Side chain choices for a minibinder against MntR

A phenylalanine near the C-terminal end of the target lies just where the binder turns from its second helix into its third. The target is the transcriptional regulator MntR from Alphaproteobacteria, and this ring belongs to a largely helical site with a nonpolar stretch bordered by charged residues. The binder is a minibinder of 92 residues. All structures here are computed, and every statement about binding is a prediction drawn from a modeled interface, with nothing measured.

Target sequence: MRKPAAERPLPPADDHAARFARQREADRSATAEDYVELIADLIREENEARAVDLARRMGVSQATVNATIGRLQRDGLVETKPYRGLFLTEAGQAMATAAKTRHDLVVRFLIAVGLDPETAEEDAEGLEHHASDKALAAFARFLETRSSGGE

Starting binder sequence: GEEEMKRKIAAVAALLAALKKELERLIEKYGLSEKTIKFMRYNLLFGAVLVLAAQQAESPEVKRELVEEAEETAKMIAKKLKEIEEEQKAAQ

This is the structural model for those sequences.
């Protein structure tokens, strides 16, 4: 039988709630970046972005995509046209560009440390949201010093 | 200098290996969620590539920065593993 919650020390309720809120916000931020980046890629490569393509490529249900798109619209990152098609706002495009830049940095770093390009792309997708700004700066300096040493 | 840095790199590599074993133990014992497993495995991979990069870095400053980040990653993993086990014990 699991112990009753009253017998274990808990953090103050406000502190506990704040911890969960920070985790939820981090998760939403990472999801938002993935979506706007994919939308930008689809528009560039296929001239349109549709919810069905997002669902297929992200491996989630149509319902999940629709819910996420609704949130991104409320956040001012995405727009829809009356009949179909997803578009990025100026803020959405800025986020997509930043996410793309971060992704490319991580891929280049992974290749430089020895991963083949295909593995680097796959691992970068999973890693890019875990790297702190400090770590990303260290990656950039690592890459810069190797290029200078190569001259 | 260089000998001390090699020892630090080896130590953090050994710590990450031990943390990987601890994660596998928790997975087997408690059957953790796919989301939790994926999160922890990516952080372990992150630590491993930081160690690999530290071993290859030419600049002592960059090497130190990468080792420091690897140590911070290992600390976070250890803390999270402890929290995970506490949560699982409370649920049993």
């Amino acid at each position: 039988m699991r112990k009753p919650a009253a017998e274990r020390p808990l953090p103050p309720a406000d502190d506990h709630a704040a911890r969960f809120a920070r985790q939820r916000e981090a998760d939403r931020s990472a999801t938002a970046e993935d979506y706007v980046e994919l939308i930008a890629d689809l528009i560039r490569e296929e001239n349109e972005a549709r919810a069905v393509d997002l669902a297929r490529r992200m491996g989630v249900s149509q319902a999940t995509v629709n819910a996420t798109i609704g949130r991104l619209q409320r956040d001012g990152l995405v727009e829809t046209k009356p009949y179909r098609g997803l578009f990025l706002t100026e803020a959405g495009q800025a986020m997509a560009t930043a996410a793309k830049t971060r992704h490319d940095l991580v891929v280049r770093f992974l290749i430089a440390v020895g991963l083949d390009p295909e593995t680097a792309e796959e691992d970068a997708e999973g890693l890019e949201h875990h790297a702190s700004d400090k770590a990303l700066a260290a990656f950039a300096r690592f890459l810069e010093t190797r290029s200078s040493g190569g001259e | 200098g260089e000998e001390e840095m090699k020892r630090k790199i080896a130590a953090v590599a050994a710590l990450l290996a031990a943390l990987k074993k601890e994660l596998e133990r928790l997975i087997e014992k408690y059957g953790l969620s796919e989301k939790t497993i994926k999160f922890m495995r990516y952080n372990l991979l992150f630590g491993a590539v930081l160690v690999l990069a530290a071993q290859q870095a030419e600049s002592p400053e960059v090497k130190r920065e990468l080792v420091e980040e690897a140590e911070e990653t290992a600390k976070m993993i250890a803390k999270k593993l402890k929290e995970i086990e506490e949560e699982q014990k409370a649920a049993q």

In the starting design, binder helix 2 runs along the target's F109, L110, V113, L127, H130 and F139 and ends at that phenylalanine, F142. Helix 3 returns past the target's R141 and K134. Each variant below changes one binder residue in the parent sequence, meaning the best design up to that point, and is compared with it.

E65R is predicted to bind more weakly than the parent sequence. The binder's E65, on helix 3, forms a salt bridge with the target's R141, whereas the arginine variant cannot be placed on the target with confidence. Reversing the charge probably turns an attraction into a repulsion, and the glutamate stays.

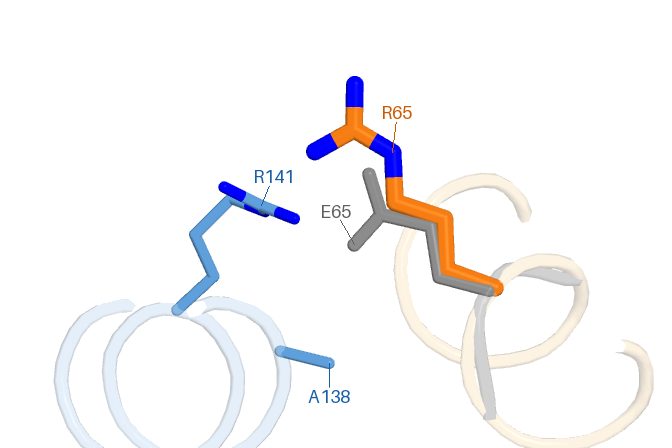
E65R, laid onto the parent's pose near target A138 and R141, with the old side chain in gray, the new one in orange and target residues in blue. In every panel, a dashed line is a polar contact in that particular model; a bond that most other predictions lack is treated as absent in the text.

L52M is expected to enhance affinity. On binder helix 2, leucine and methionine both rest against the target's V113, and elsewhere the binder's L66 gains a contact with the target's A138. The longer, more flexible methionine may let the helices settle more comfortably, although its own unchanged partner offers little explanation. L52M joins the parent sequence.

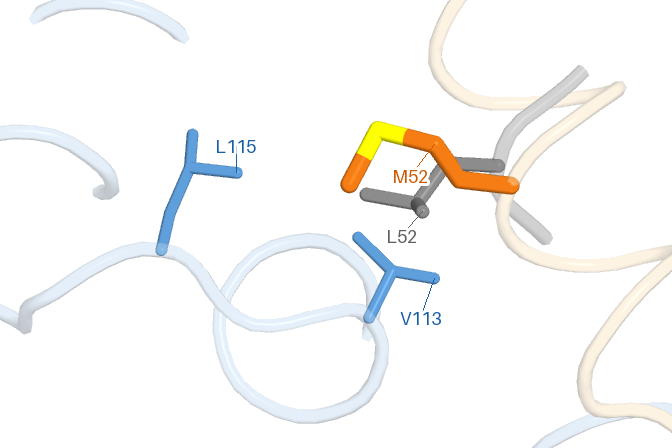
L52M beside target V113 and L115.

K89H leaves predicted binding about the same. The lysine, near the far end of binder helix 3, has no lasting contact with the target, and histidine only grazes the target's A6. So marginal a contact seems to add little, and K89 is retained.

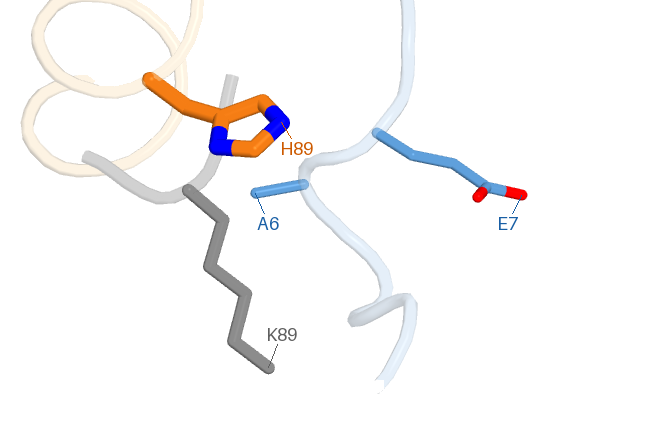
K89H with target A6 and E7.

Q56M makes a poorer predicted binder. At the end of binder helix 2, glutamine lies against the target's F142 and hydrogen bonds to the target's R146 and to the backbone of its V113. Methionine still touches V113 and F142, but the hydrogen bonds are gone. An amide can both donate and accept such bonds, and nonpolar contact apparently does not make up for their loss. The parent sequence keeps Q56.

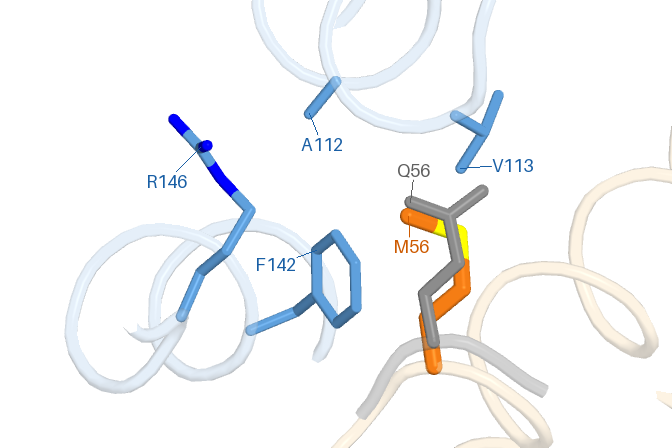
Q56M among target A112, V113, F142 and R146.

With A57L, the design is predicted to bind far more weakly. The binder's A57, in the loop between helices 2 and 3, sits against the target's F142, while the leucine variant finds no reliable bound arrangement. A likely reading is that there is room here for a methyl group, and that a larger side chain holds the surfaces apart. The mutation is dropped.

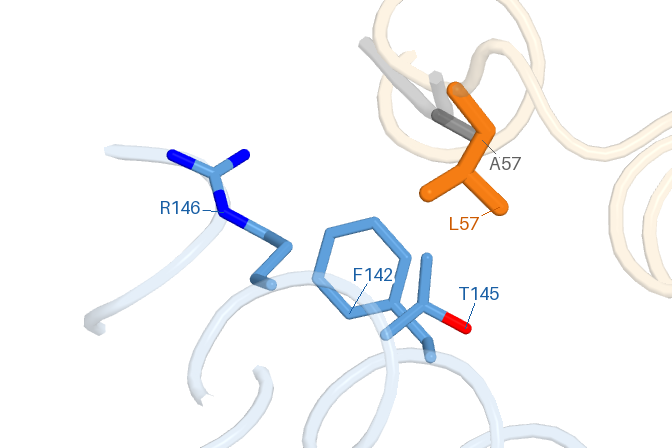
A57L near target F142, T145 and R146.

K80D yields a better predicted binder. The lysine on binder helix 3 has no stable partner on the target, but aspartate lies against the target's R19 and forms a salt bridge with its R22. The binder's F39 also picks up the target's R22 and Q23, and the binder's S59 meets the target's T145. Replacing a positive charge with a negative one beside these arginines plausibly draws this part of the target in, so a position with no contacts can still be worth examining. K80D is carried forward with L52M.

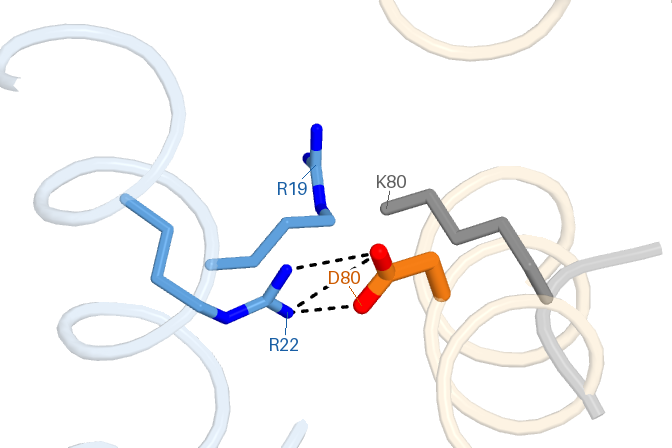
K80D with target R19 and R22.

E65H is expected to reduce affinity. The binder's glutamate both touches and pairs with the target's R141. Histidine instead hydrogen bonds to the backbone of the target's K134 and leans on its A138. Elsewhere, binder S59 loses target T145, and binder E83 no longer sits near the like charge of target D15. Since a mostly neutral histidine and a positive arginine both fall short at position 65, the simplest inference is that the salt bridge itself matters. E65 remains.

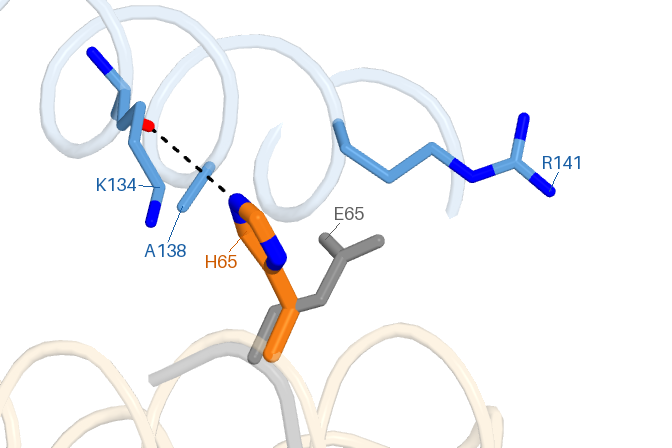
E65H alongside target K134, A138 and R141.

V62Y is a much poorer predicted binder than the parent sequence. Valine, early in binder helix 3, fits against the target's R141 and F142, and with tyrosine the model gives no trustworthy placement of the binder. The large ring probably cannot fit where the compact valine does. This echoes A57L, which also adds bulk next to the target's F142, and the variant is set aside.

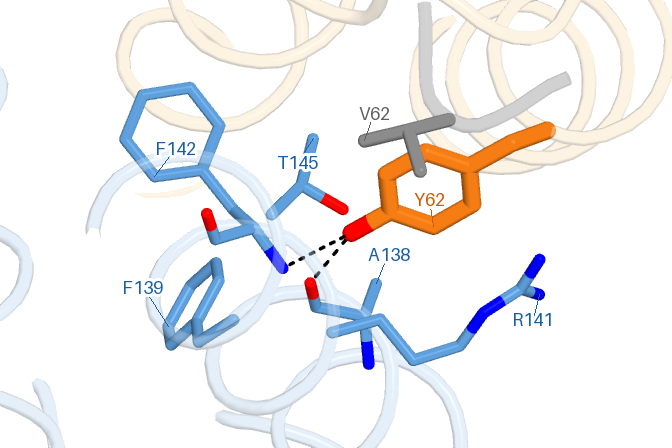
V62Y with target A138, F139, R141, F142 and T145.

G1S has no appreciable effect on predicted affinity. Neither glycine nor serine at the binder's N-terminus makes a persistent contact with the target, so there is little at the interface for the mutation to alter. The parent sequence is unchanged.

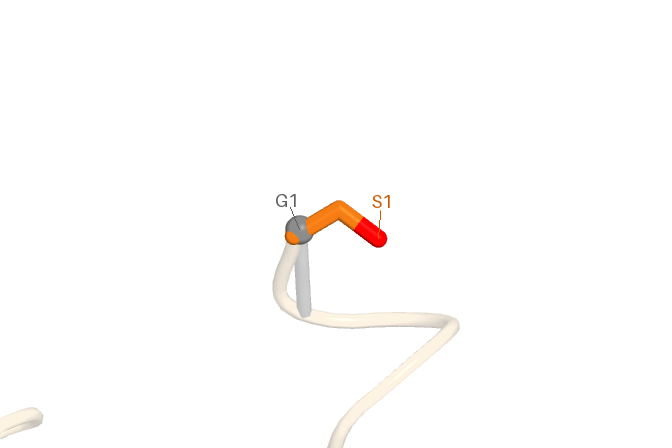
G1S, with no target residue close enough to be drawn.

The F46L variant is predicted to bind more tightly. Phenylalanine, in the middle of binder helix 2, contacts the target's A131, A135 and F139. Leucine keeps A131 and F139 and trades A135 for the target's L127, which the binder's Y42 gives up. Farther away, binder E83 leaves the vicinity of target D15, touches target R19 and hydrogen bonds to the backbone of target H16. The smaller side chain may allow a better seating of the whole binder, though the local and distant effects cannot be separated. The parent sequence now carries L52M+K80D+F46L.

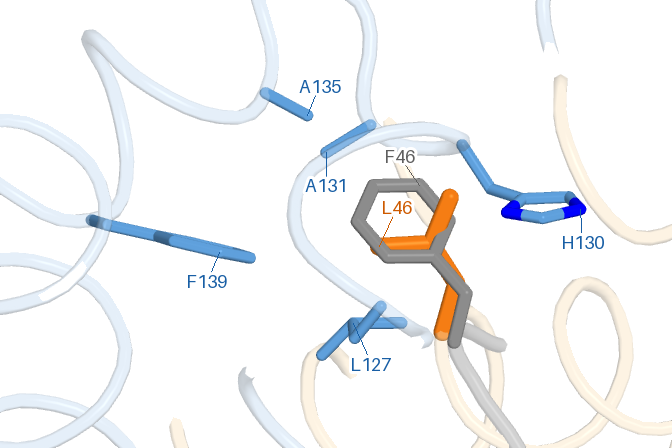
F46L among target L127, H130, A131, A135 and F139.

I84E is expected to leave affinity much as it is. The isoleucine on binder helix 3 touches the target's R19, but glutamate holds no steady contact, despite that nearby positive charge. The binder's F39 and M76 also lose the target's R22, and its K79 stops resting on the target's D15. The contacts do not explain why these losses cost so little. I84 is kept.

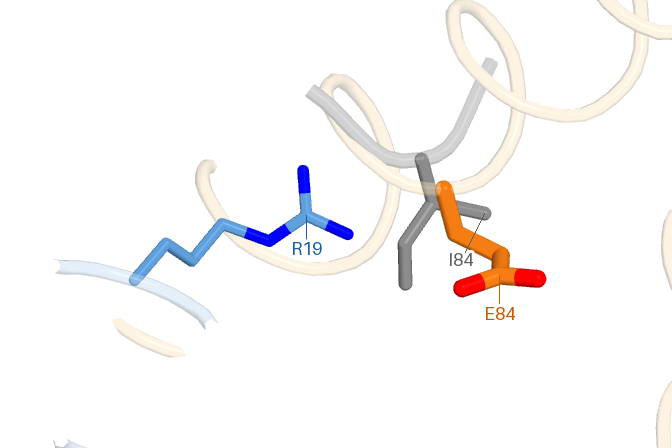
I84E near target R19.

E83N is neither a better nor a poorer predicted binder. The glutamate on binder helix 3 lies against the target's P11, H16 and R19, with a hydrogen bond to the H16 backbone and a salt bridge to R19. Asparagine retains only the contact with P11. Polar interactions near the edge of an interface may barely repay the cost of displacing water, which could be why a well-connected residue is replaceable. The mutation is not adopted.

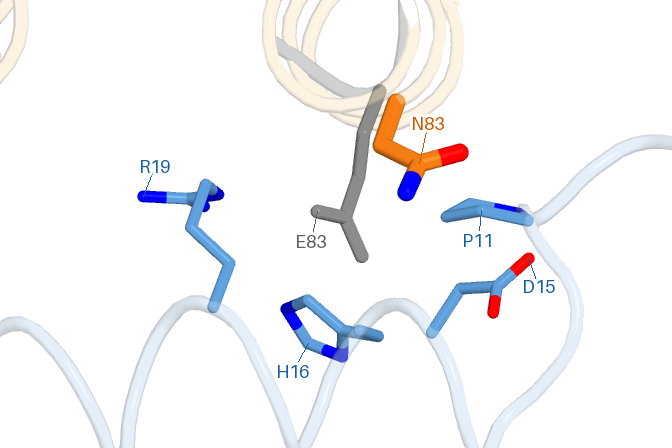
E83N with target P11, D15, H16 and R19.

For V49W, the prediction is weaker binding. Valine on binder helix 2 nestles against the target's F109 and L110. Tryptophan keeps L110 and reaches the target's L115 and L127, but gives up F109. Its neighbors are disturbed too, as binder L45 loses target D123 and binder M52 loses target V113. The bulky indole seems to gain its new partners by propping the helix away from the surface, and V49 stays.

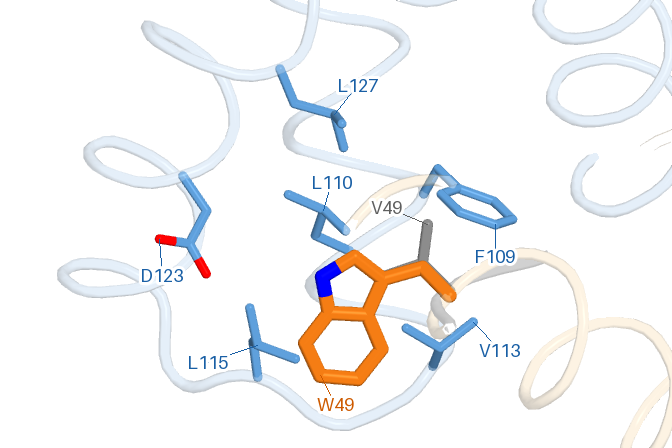
V49W among target F109, L110, V113, L115, D123 and L127.

S59Q is predicted to bind about as tightly as the parent sequence. Serine, in the loop before binder helix 3, only brushes the target's T145, and glutamine meets it more fully. Meanwhile binder E65 gains target A138 and binder V62 loses target R141. These small shifts may cancel out, and the serine is retained.

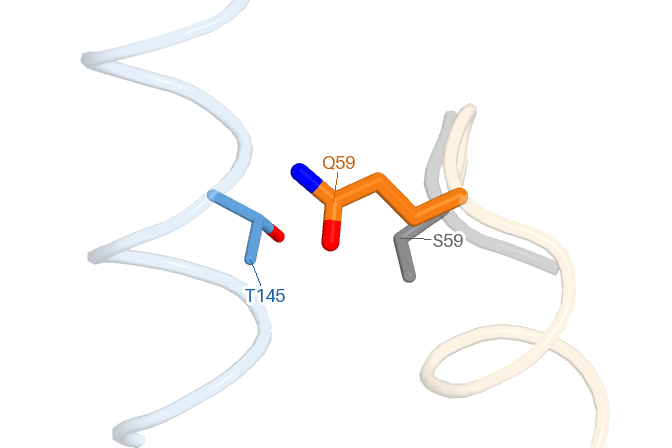
S59Q beside target T145.

Predicted affinity holds steady with E69Q. Both side chains reach from binder helix 3 to the target's K134 and A135, but only glutamate forms a salt bridge with K134. Elsewhere, binder E65 gains target A138, and binder E83 no longer lies against target R19. The charge at position 69 appears dispensable, unlike that at 65, so salt bridges a helical turn apart need not have equal value. E69 remains in the parent sequence.

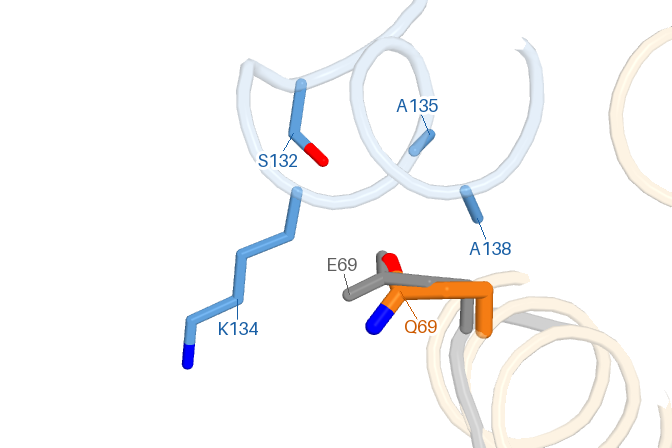
E69Q with target S132, K134, A135 and A138.

L66I makes an equivalent predicted binder. Leucine on binder helix 3 touches the target's A138 and F142, while isoleucine touches F142 alone. Keeping a nonpolar side chain of the same size against that ring is apparently enough, and the mutation is not carried forward.

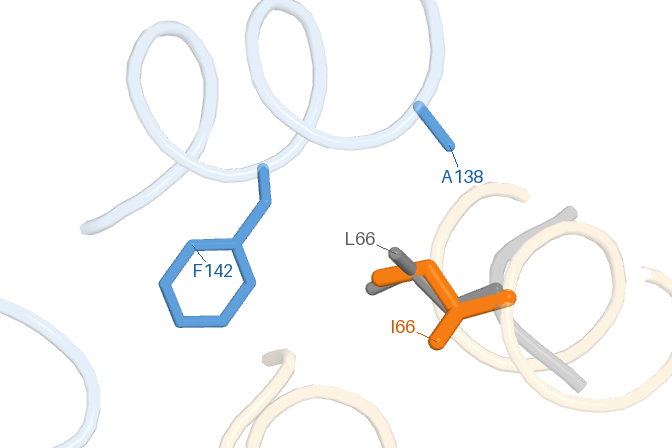
L66I next to target A138 and F142.

The best design overall is F46L+L52M+K80D. It is predicted to bind far more tightly than the starting design, and its interface is modeled with confidence.

Final binder sequence: GEEEMKRKIAAVAALLAALKKELERLIEKYGLSEKTIKFMRYNLLLGAVLVMAAQQAESPEVKRELVEEAEETAKMIAKDLKEIEEEQKAAQ

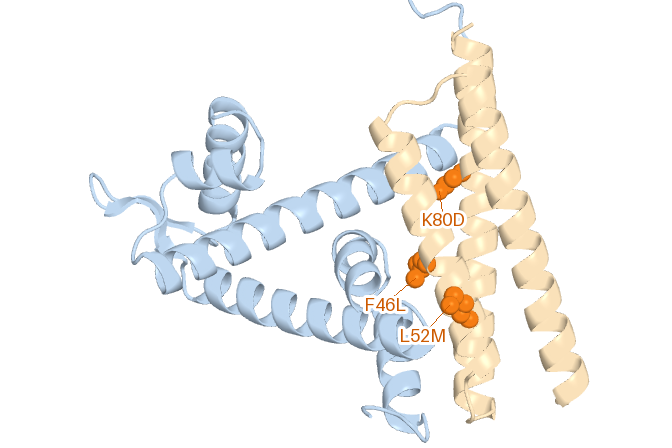
The whole final complex, with the target in pale blue, the binder in pale orange and the side chains of F46L, L52M and K80D as orange spheres.

Against this target, the predictions favor a nonpolar face on binder helix 2 built from side chains of moderate size. The binder's L45, L46, V49, L50, M52 and A53 cover the target's F109, L110, V113, L127, F139 and F142. Leucine is preferred to phenylalanine at 46, valine to tryptophan at 49, and methionine to leucine at 52. Around the target's F142, they favor a small alanine at binder position 57 and a compact valine at 62. Added bulk at either is the main thing to avoid, since it brings the largest predicted losses.

Around that core, the predictions favor particular polar partners: glutamine at binder position 56 to hydrogen bond with the target's V113 backbone and R146, glutamate at 65 to pair with its R141, and aspartate at 80 to face its R19 and R22. They disfavor a positive charge at 65 or 80, and the loss of the amide at 56 or the acid at 65. Binder positions 1, 59, 66, 69, 83, 84 and 89 each tolerate the one substitution tried, with no clear change in predicted affinity.